The target is a Mor transcription activator domain-containing protein from Eubacteriales.

Target sequence: MSYVRAEDILPKELIESIQQYVSGESIYIPCKEKKIWGSQTKTKQYYEIRNHEICKKHSIGFSIKKLANEYSLSEKSIQRIIRTTIFTDEAAP

Starting binder: SDSLKELIKRVLRNSKDPKVHMAVLDIIYILYRKYAKDEESKKRFRERYEVLFELADEFLKKLKNQ

The two are predicted to dock like this:
């Protein structure tokens, strides 16, 4: 499982609004989790969402230092999270 | 000009589905890549969309407290 269509998981109103900006193309959301879905604990969901959030904030310019402070993690931990997620998502738009 | 941002805010406030929250963050990044080309526009983009990341932080906090 590599990608999920945005139309399959987002409200139709939001998809219609976004298409003004992306010319009506389907938007594919990367789903590159290594785990096979069956059941996820709330703890695993928390860390997956946290790491995704960290990666996207960094992608739009939040500094490593700010993120480390915000999430109470070391800068090395933030760097590892970003490196791992960016490496997996590098081919995505 | 702000209608997409307000719609995204509503989706984040009303959704309990983690996949929806992650998809919204990916969409914000796609918009960033398309429209924030110089350092000044990148800064304005971060400031404009900061509230959406605050809403995402609230969702994450709820997951931790369950």
């Amino acid at each position: 499982m590599s990608y999920v269509r945005a139309e399959d998981i987002l409200p139709k109103e939001l998809i219609e609004s976004i298409q003004q900006y992306v010319s009506g193309e389907s938007i594919y959301i990367p789903c590159k989790e290594k785990k096979i879905w069956g059941s996820q604990t709330k703890t695993k969901q928390y860390y997956e969402i946290r790491n995704h959030e960290i990666c996207k904030k960094h992608s739009i310019g939040f500094s490593i230092k700010k993120l480390a402070n915000e999430y109470s993690l070391s800068e090395k931990s933030i760097q590892r999270i970003i490196r791992t997620t960016i490496f997996t998502d590098e081919a995505a738009p | 000009s702000d209608s997409l941002k307000e719609l995204i805010k509503r989706v984040l406030r009303n959704s309990k589905d983690p996949k929806v929250h992650m998809a919204v963050l990916d969409i914000i990044y796609i918009l960033y890549r398309k429209y924030a080309k110089d350092e000044e526009s990148k800064k304005r983009f971060r400031e404009r969309y900061e509230v959406l990341f605050e809403l995402a932080d609230e969702f994450l906090k709820k997951l931790k407290n369950q």

All structures and binding effects here are computed rather than measured, and may be mistaken.

The first trial makes L7E and D57S in the binder, and the variant is predicted to bind about as well as the starting design, which remains the baseline. E7 still lies against target E13 and L14, and also reaches S17. S57 gives up a salt bridge to target K57 and a hydrogen bond to Y71, but replaces a like-charge approach to target E53 with hydrogen bonding. These changes may roughly cancel.

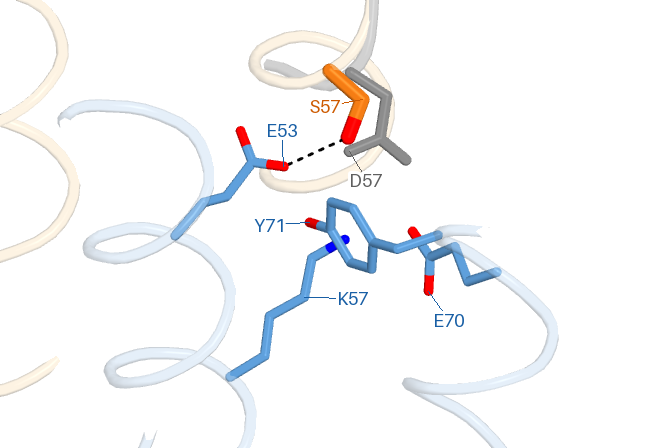
D57S beside target E53, K57, E70 and Y71, with the old side chain gray, the new one orange and target residues blue. Here and below, any dashes link polar atoms that lie close in one sampled model; the discussion ignores those that don't recur across predictions.

If L25T, R46Y, D57N and L60I are made, binding is expected to suffer. I60 keeps the leucine's partners, but N57 only grazes target K57 and Y71, and the shorter T25 loses target K56 while hydrogen-bonding to H52. The new polar contacts seem not to repay the losses.

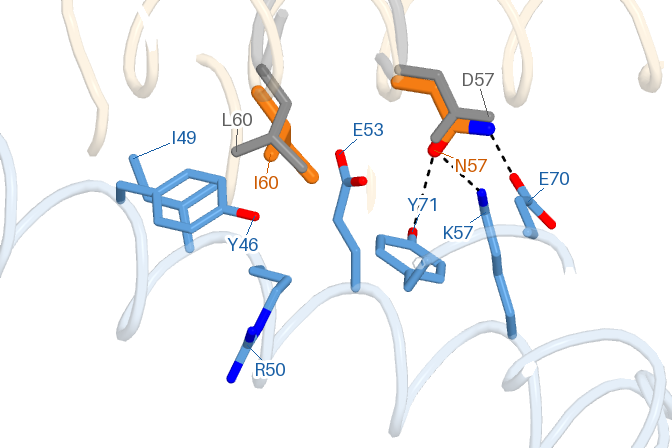
L60I and D57N with target Y46, I49, E53, K57 and Y71.

With L7F, I27T, Y29M and R46M included, the binder is predicted to fall far below the baseline. No reliable bound structure emerges, so contacts cannot explain the result. One possible cost is putting polar threonine where binder I27 meets the hydrophobic target I18.

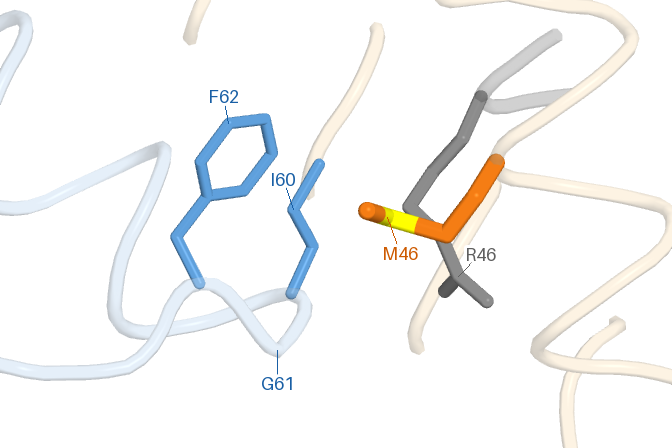
R46M beside target I60, G61 and F62.

The L4I, R10H, K34E and R46K variant is predicted to bind worse. The salt bridge from binder R10 to target E13 disappears, as does the hydrogen bond from binder K34 to the backbone of target Y21. The binder shifts, and its first helix loses its hold on target P11, E13, L14 and Y21. The polar links may help keep that helix seated.

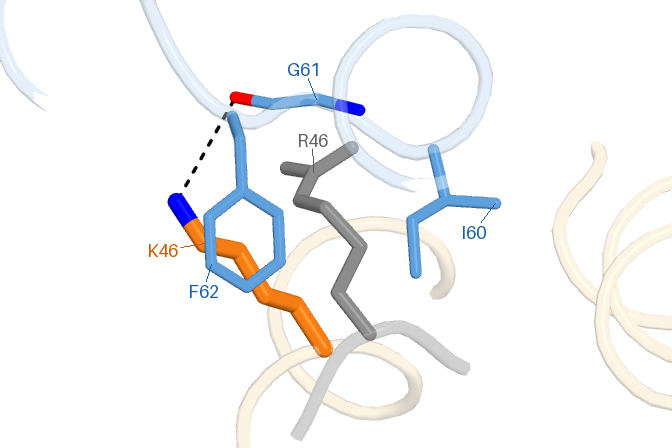
R46K near target I60, G61 and F62.

Making K34W and L60W is expected to compromise binding severely. The complex cannot be modelled with confidence. In the baseline, binder L60 nestles among target Y46, I49, R50 and E53, where tryptophan may be too bulky, although either substitution could be responsible.

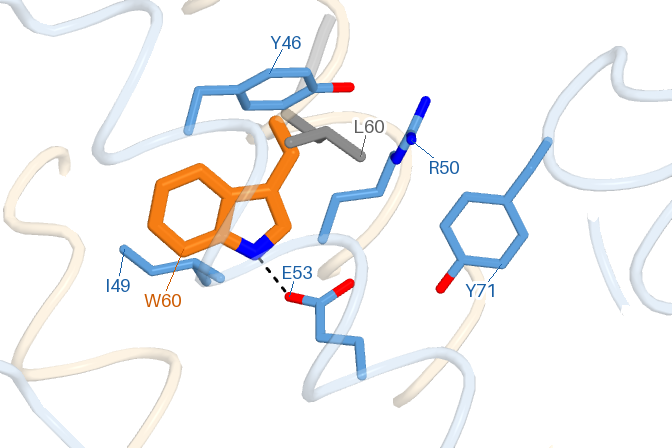
L60W among target Y46, I49, R50 and E53.

Carrying R46L and L60K, the binder is predicted to underperform the baseline. K60 gains a salt bridge to target E53. L46 still touches target I60 and F62, but its side chain cannot donate arginine's hydrogen bond to the target backbone. The binder's second helix also loses contacts, and the added charge pair apparently cannot compensate.

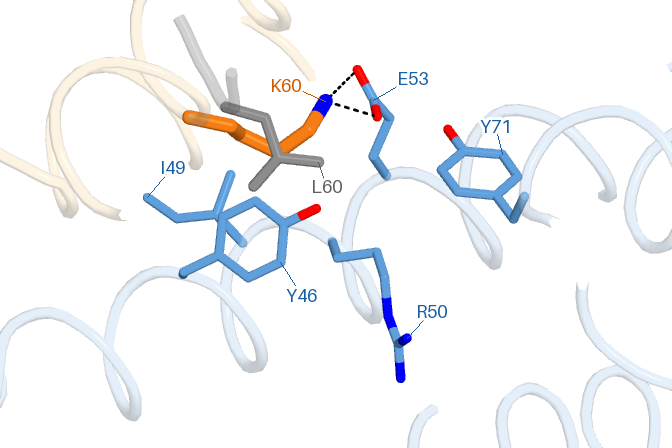
L60K with target Y46, I49, R50 and E53.

The L7Y, V20Y, L25V and K34I variant binds far worse in the prediction, with no dependable placement on the target. Binder L7 and V20 originally lie against target L14 and L10, respectively. Two tyrosines might crowd this aliphatic surface, but that remains conjecture.

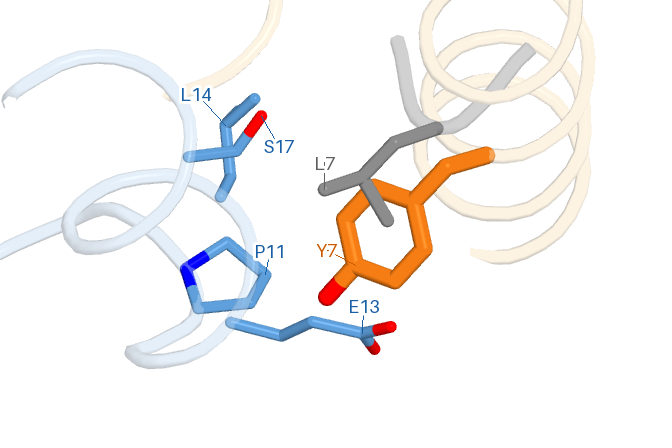
L7Y laid onto the baseline pose, near target P11, E13, L14 and S17.

If L7A, Y35F, F53Y and L60F are introduced, predicted binding weakens. The small A7 keeps target L14 but loses E13, while F35 lacks the hydroxyl that bonds to the backbone of target Y21. F60 no longer meets target R50. Extra packing between binder Y53 and target F62 seems insufficient to offset these losses.

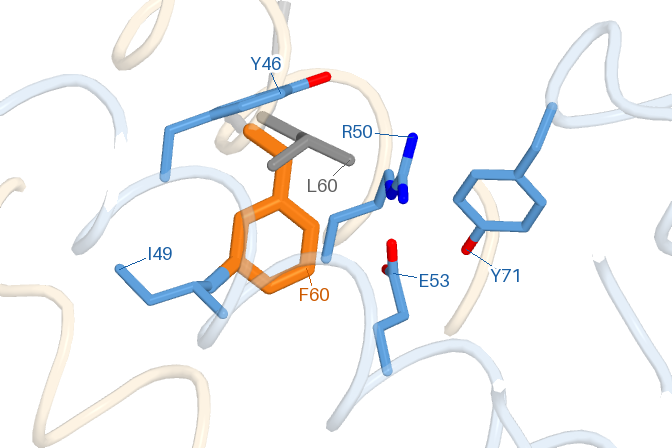
L60F among target Y46, I49, R50 and E53.

With L4I and A56N in place, the binder is expected to outbind the baseline, and both substitutions are carried forward. Where L4 touches only target Y21, I4 spreads across S17, I18 and Y21. N56 turns simple packing against target E53 into a hydrogen bond, its neutral amide suiting the carboxylate. Either may supply the gain. L4I also appears in the shifted fourth variant, where it makes no steady contact, so its value probably depends on its neighbours.

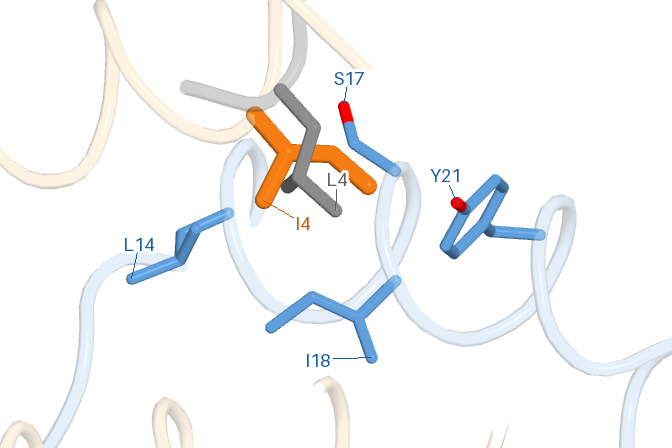
L4I beside target L14, S17, I18 and Y21.

The M22L and D26Q variant is predicted to bind worse than this new baseline. L22 retains methionine's partners, target W37, I49 and H52. Q26 hydrogen-bonds to target K56, but loses aspartate's salt bridge to it, along with the bond to H52 and packing against I29. Position 26 is therefore the likelier cause.

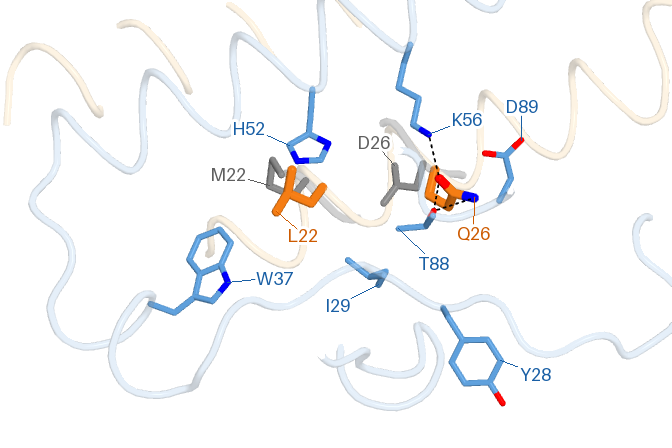
M22L and D26Q with target I29, W37, H52 and K56.

If A23T, I27V, N56E and L60R are made, binding is expected to deteriorate sharply. E56 replaces the hydrogen bond to target E53 with a probably repulsive pair of acids, and the smaller V27 loses target L10. The decline comes despite R60 forming a salt bridge to target E53 and a hydrogen bond to Y46.

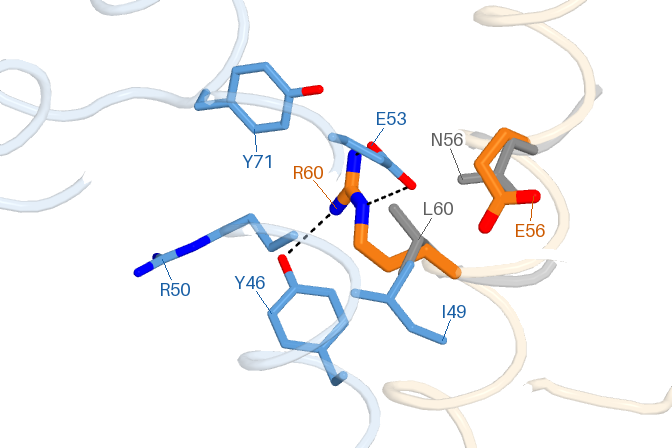
L60R and N56E near target Y46, I49, R50 and E53.

With P18S, M22T, N56D and L60F, the binder is predicted to trail the baseline by a wide margin. Its bound position is uncertain, leaving only the old contacts as clues. Binder P18 and M22 both rest on target W37, which small polar residues may cover poorly, and D56 would again put an acid near target E53.

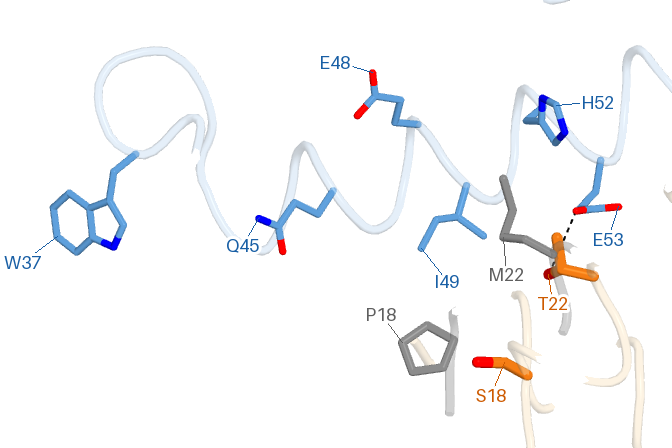
M22T and P18S with target W37, I49 and H52.

The K19I, Y32F, N56E and D57S variant has weaker predicted binding. I19 packs against target I9, K34 and W37, and F32 keeps target I60. Although S57 removes one negative charge near target E53, E56 installs another and forfeits asparagine's hydrogen bond. That exchange is a plausible cause, though it is not isolated.

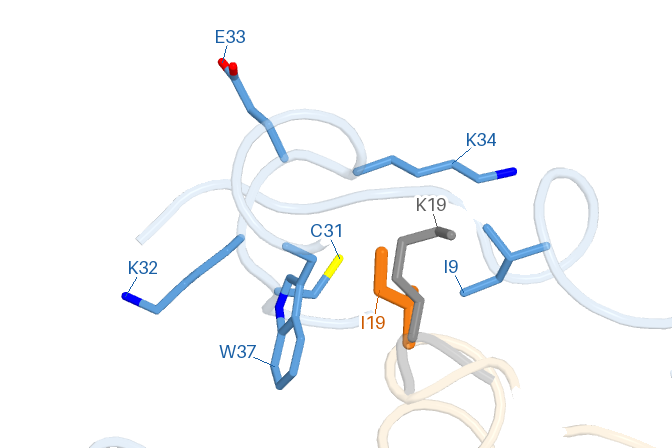
K19I beside target I9, C31, K34 and W37.

Introducing I8A, I27T, I30V and Y35F is expected to impair binding greatly. A8 lets go of target L14, T27 loses target L10 and I18, and V30 makes no lasting contact. F35 loses the hydrogen bond to target Y21 and scarcely brushes that residue. Trimming these side chains together appears to leave the target's hydrophobic patch poorly covered.

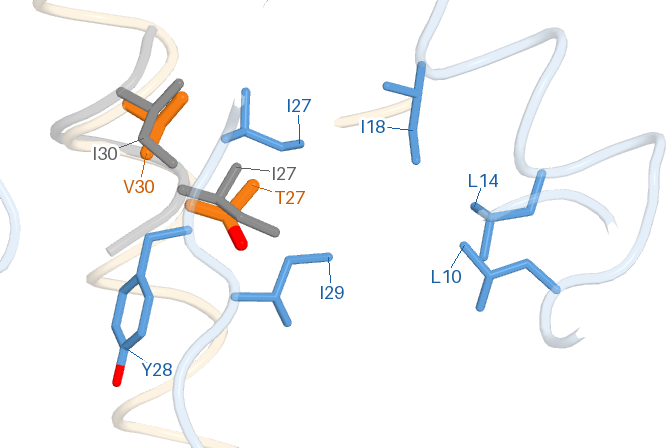
I27T and I30V with target L10, L14, I18 and I27.

With V11E, L25I, D26A and N56T included, predicted binding falls far short of the baseline. No trustworthy arrangement of the complex is found, so the cause is unclear. Alanine cannot reproduce the polar bonds from binder D26 to target H52 and K56, and E11 puts a charge where valine meets target P11.

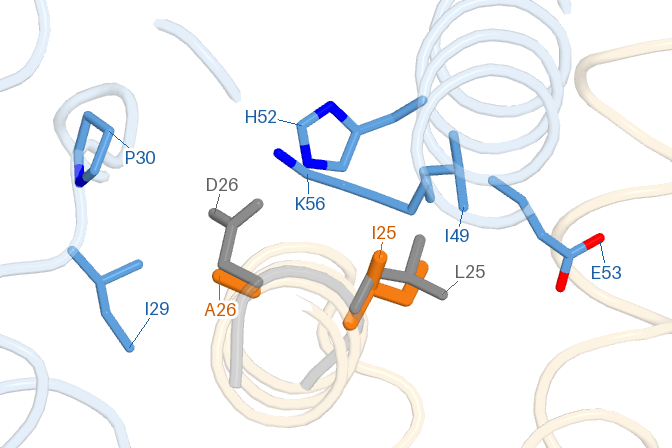
D26A and L25I laid onto the baseline pose, near target I29, H52, E53 and K56.

The I8F, K19I, Y29E and Y35L variant is predicted to bind better, and becomes the baseline. F8 extends from target L14 to I18, while I19 adds target I9 to the lysine's contacts with C31 and W37. E29 keeps its packing against target K56 and S59 and adds a salt bridge to K56. L35 still meets target Y21, without the hydrogen bond. Fuller hydrophobic coverage and a complementary charge probably outweigh that loss, though no single substitution can be credited. The presence of K19I here suggests that its earlier setback came from its companions.

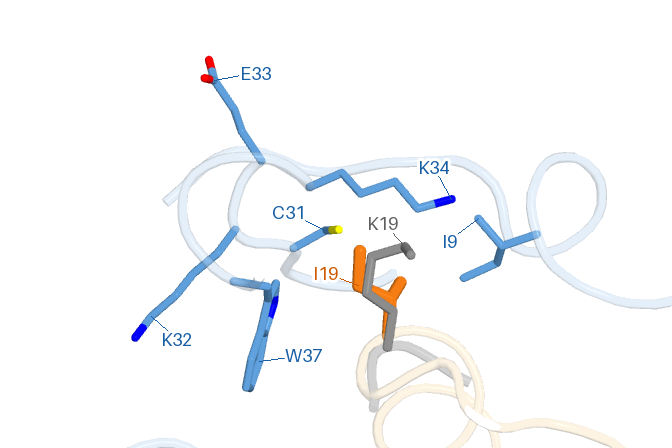
K19I among target I9, C31 and W37.

If E29S, Y32L, D57H and K64F are made, binding is expected to drop steeply. S29 hydrogen-bonds to target S59 but surrenders the salt bridge to K56. L32 touches target I60 without tyrosine's bond to its backbone, and binder F45 loses that residue too. These losses may outweigh the new hydrogen bonding from H57 to target E53, while F64 simply keeps target Y46.

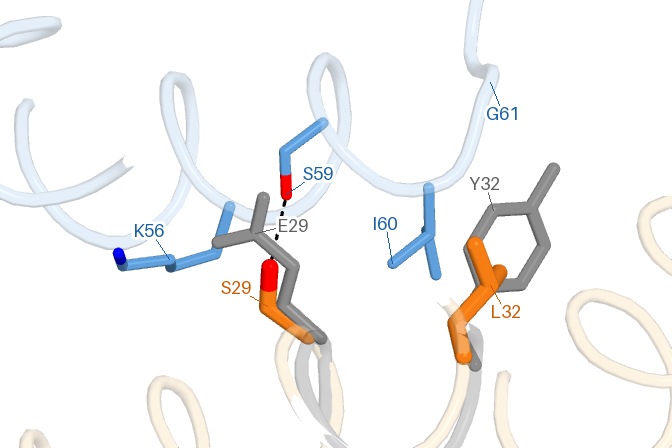
E29S and Y32L beside target K56, S59, I60 and G61.

Carrying K34R and D57S, the binder is predicted to underperform the baseline. R34 gains a salt bridge to target E25, and S57 removes a like charge near target E53. Both look favorable, so the contacts do not account for the outcome.

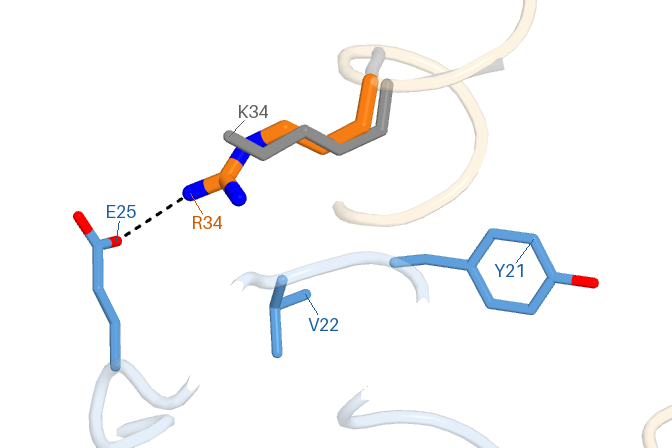
K34R near target Y21, V22 and E25.

The L25Y and I30S variant is predicted to bind far worse. Y25 hydrogen-bonds to target E53 and keeps K56, but loses leucine's packing against H52 and E53. S30 abandons light contacts with target V22 and I27. Binder F45 and F53 also lose contacts, suggesting that the disturbance reaches the third helix.

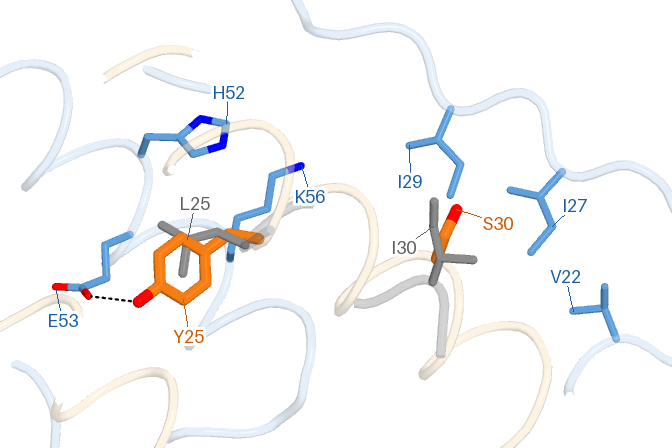
L25Y and I30S with target V22, I27, H52, E53 and K56.

The best design carries L4I, I8F, K19I, Y29E, Y35L and A56N. Its interface is modelled with confidence, and it is predicted to bind far better than the starting binder.

Final sequence: SDSIKELFKRVLRNSKDPIVHMAVLDIIEILYRKLAKDEESKKRFRERYEVLFELNDEFLKKLKNQ

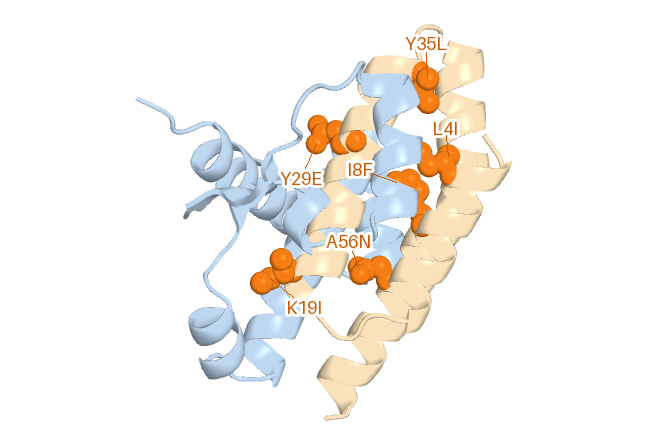
The whole final complex, with the target pale blue, the binder pale orange and side chains that differ from the start as orange spheres.

The predictions favor generous hydrophobic coverage of the target from I9 to Y21, supplied by binder I4, L7, F8, V11, A23, I27, L31 and L35, with R10 pairing with target E13. Binder P18, I19 and M22 give target W37 similarly nonpolar partners. Because the substitutions come in groups, the preference at any one position is an inference.

Along the target helix from Y46 to I60, the favored binder combines packing with matched polar groups. It offers acids at 26 and 29 to target K56, a neutral amide at 56 to target E53, and hydrogen-bond donors at 32 and 46 to the backbone of target I60. Leucine is preferred at binder positions 25 and 60, where every replacement tried belongs to a variant with weaker predicted binding. The predictions argue against an acid at binder position 56, smaller side chains at 27 and 30, and giving up established packing or backbone hydrogen bonds merely to add a salt bridge.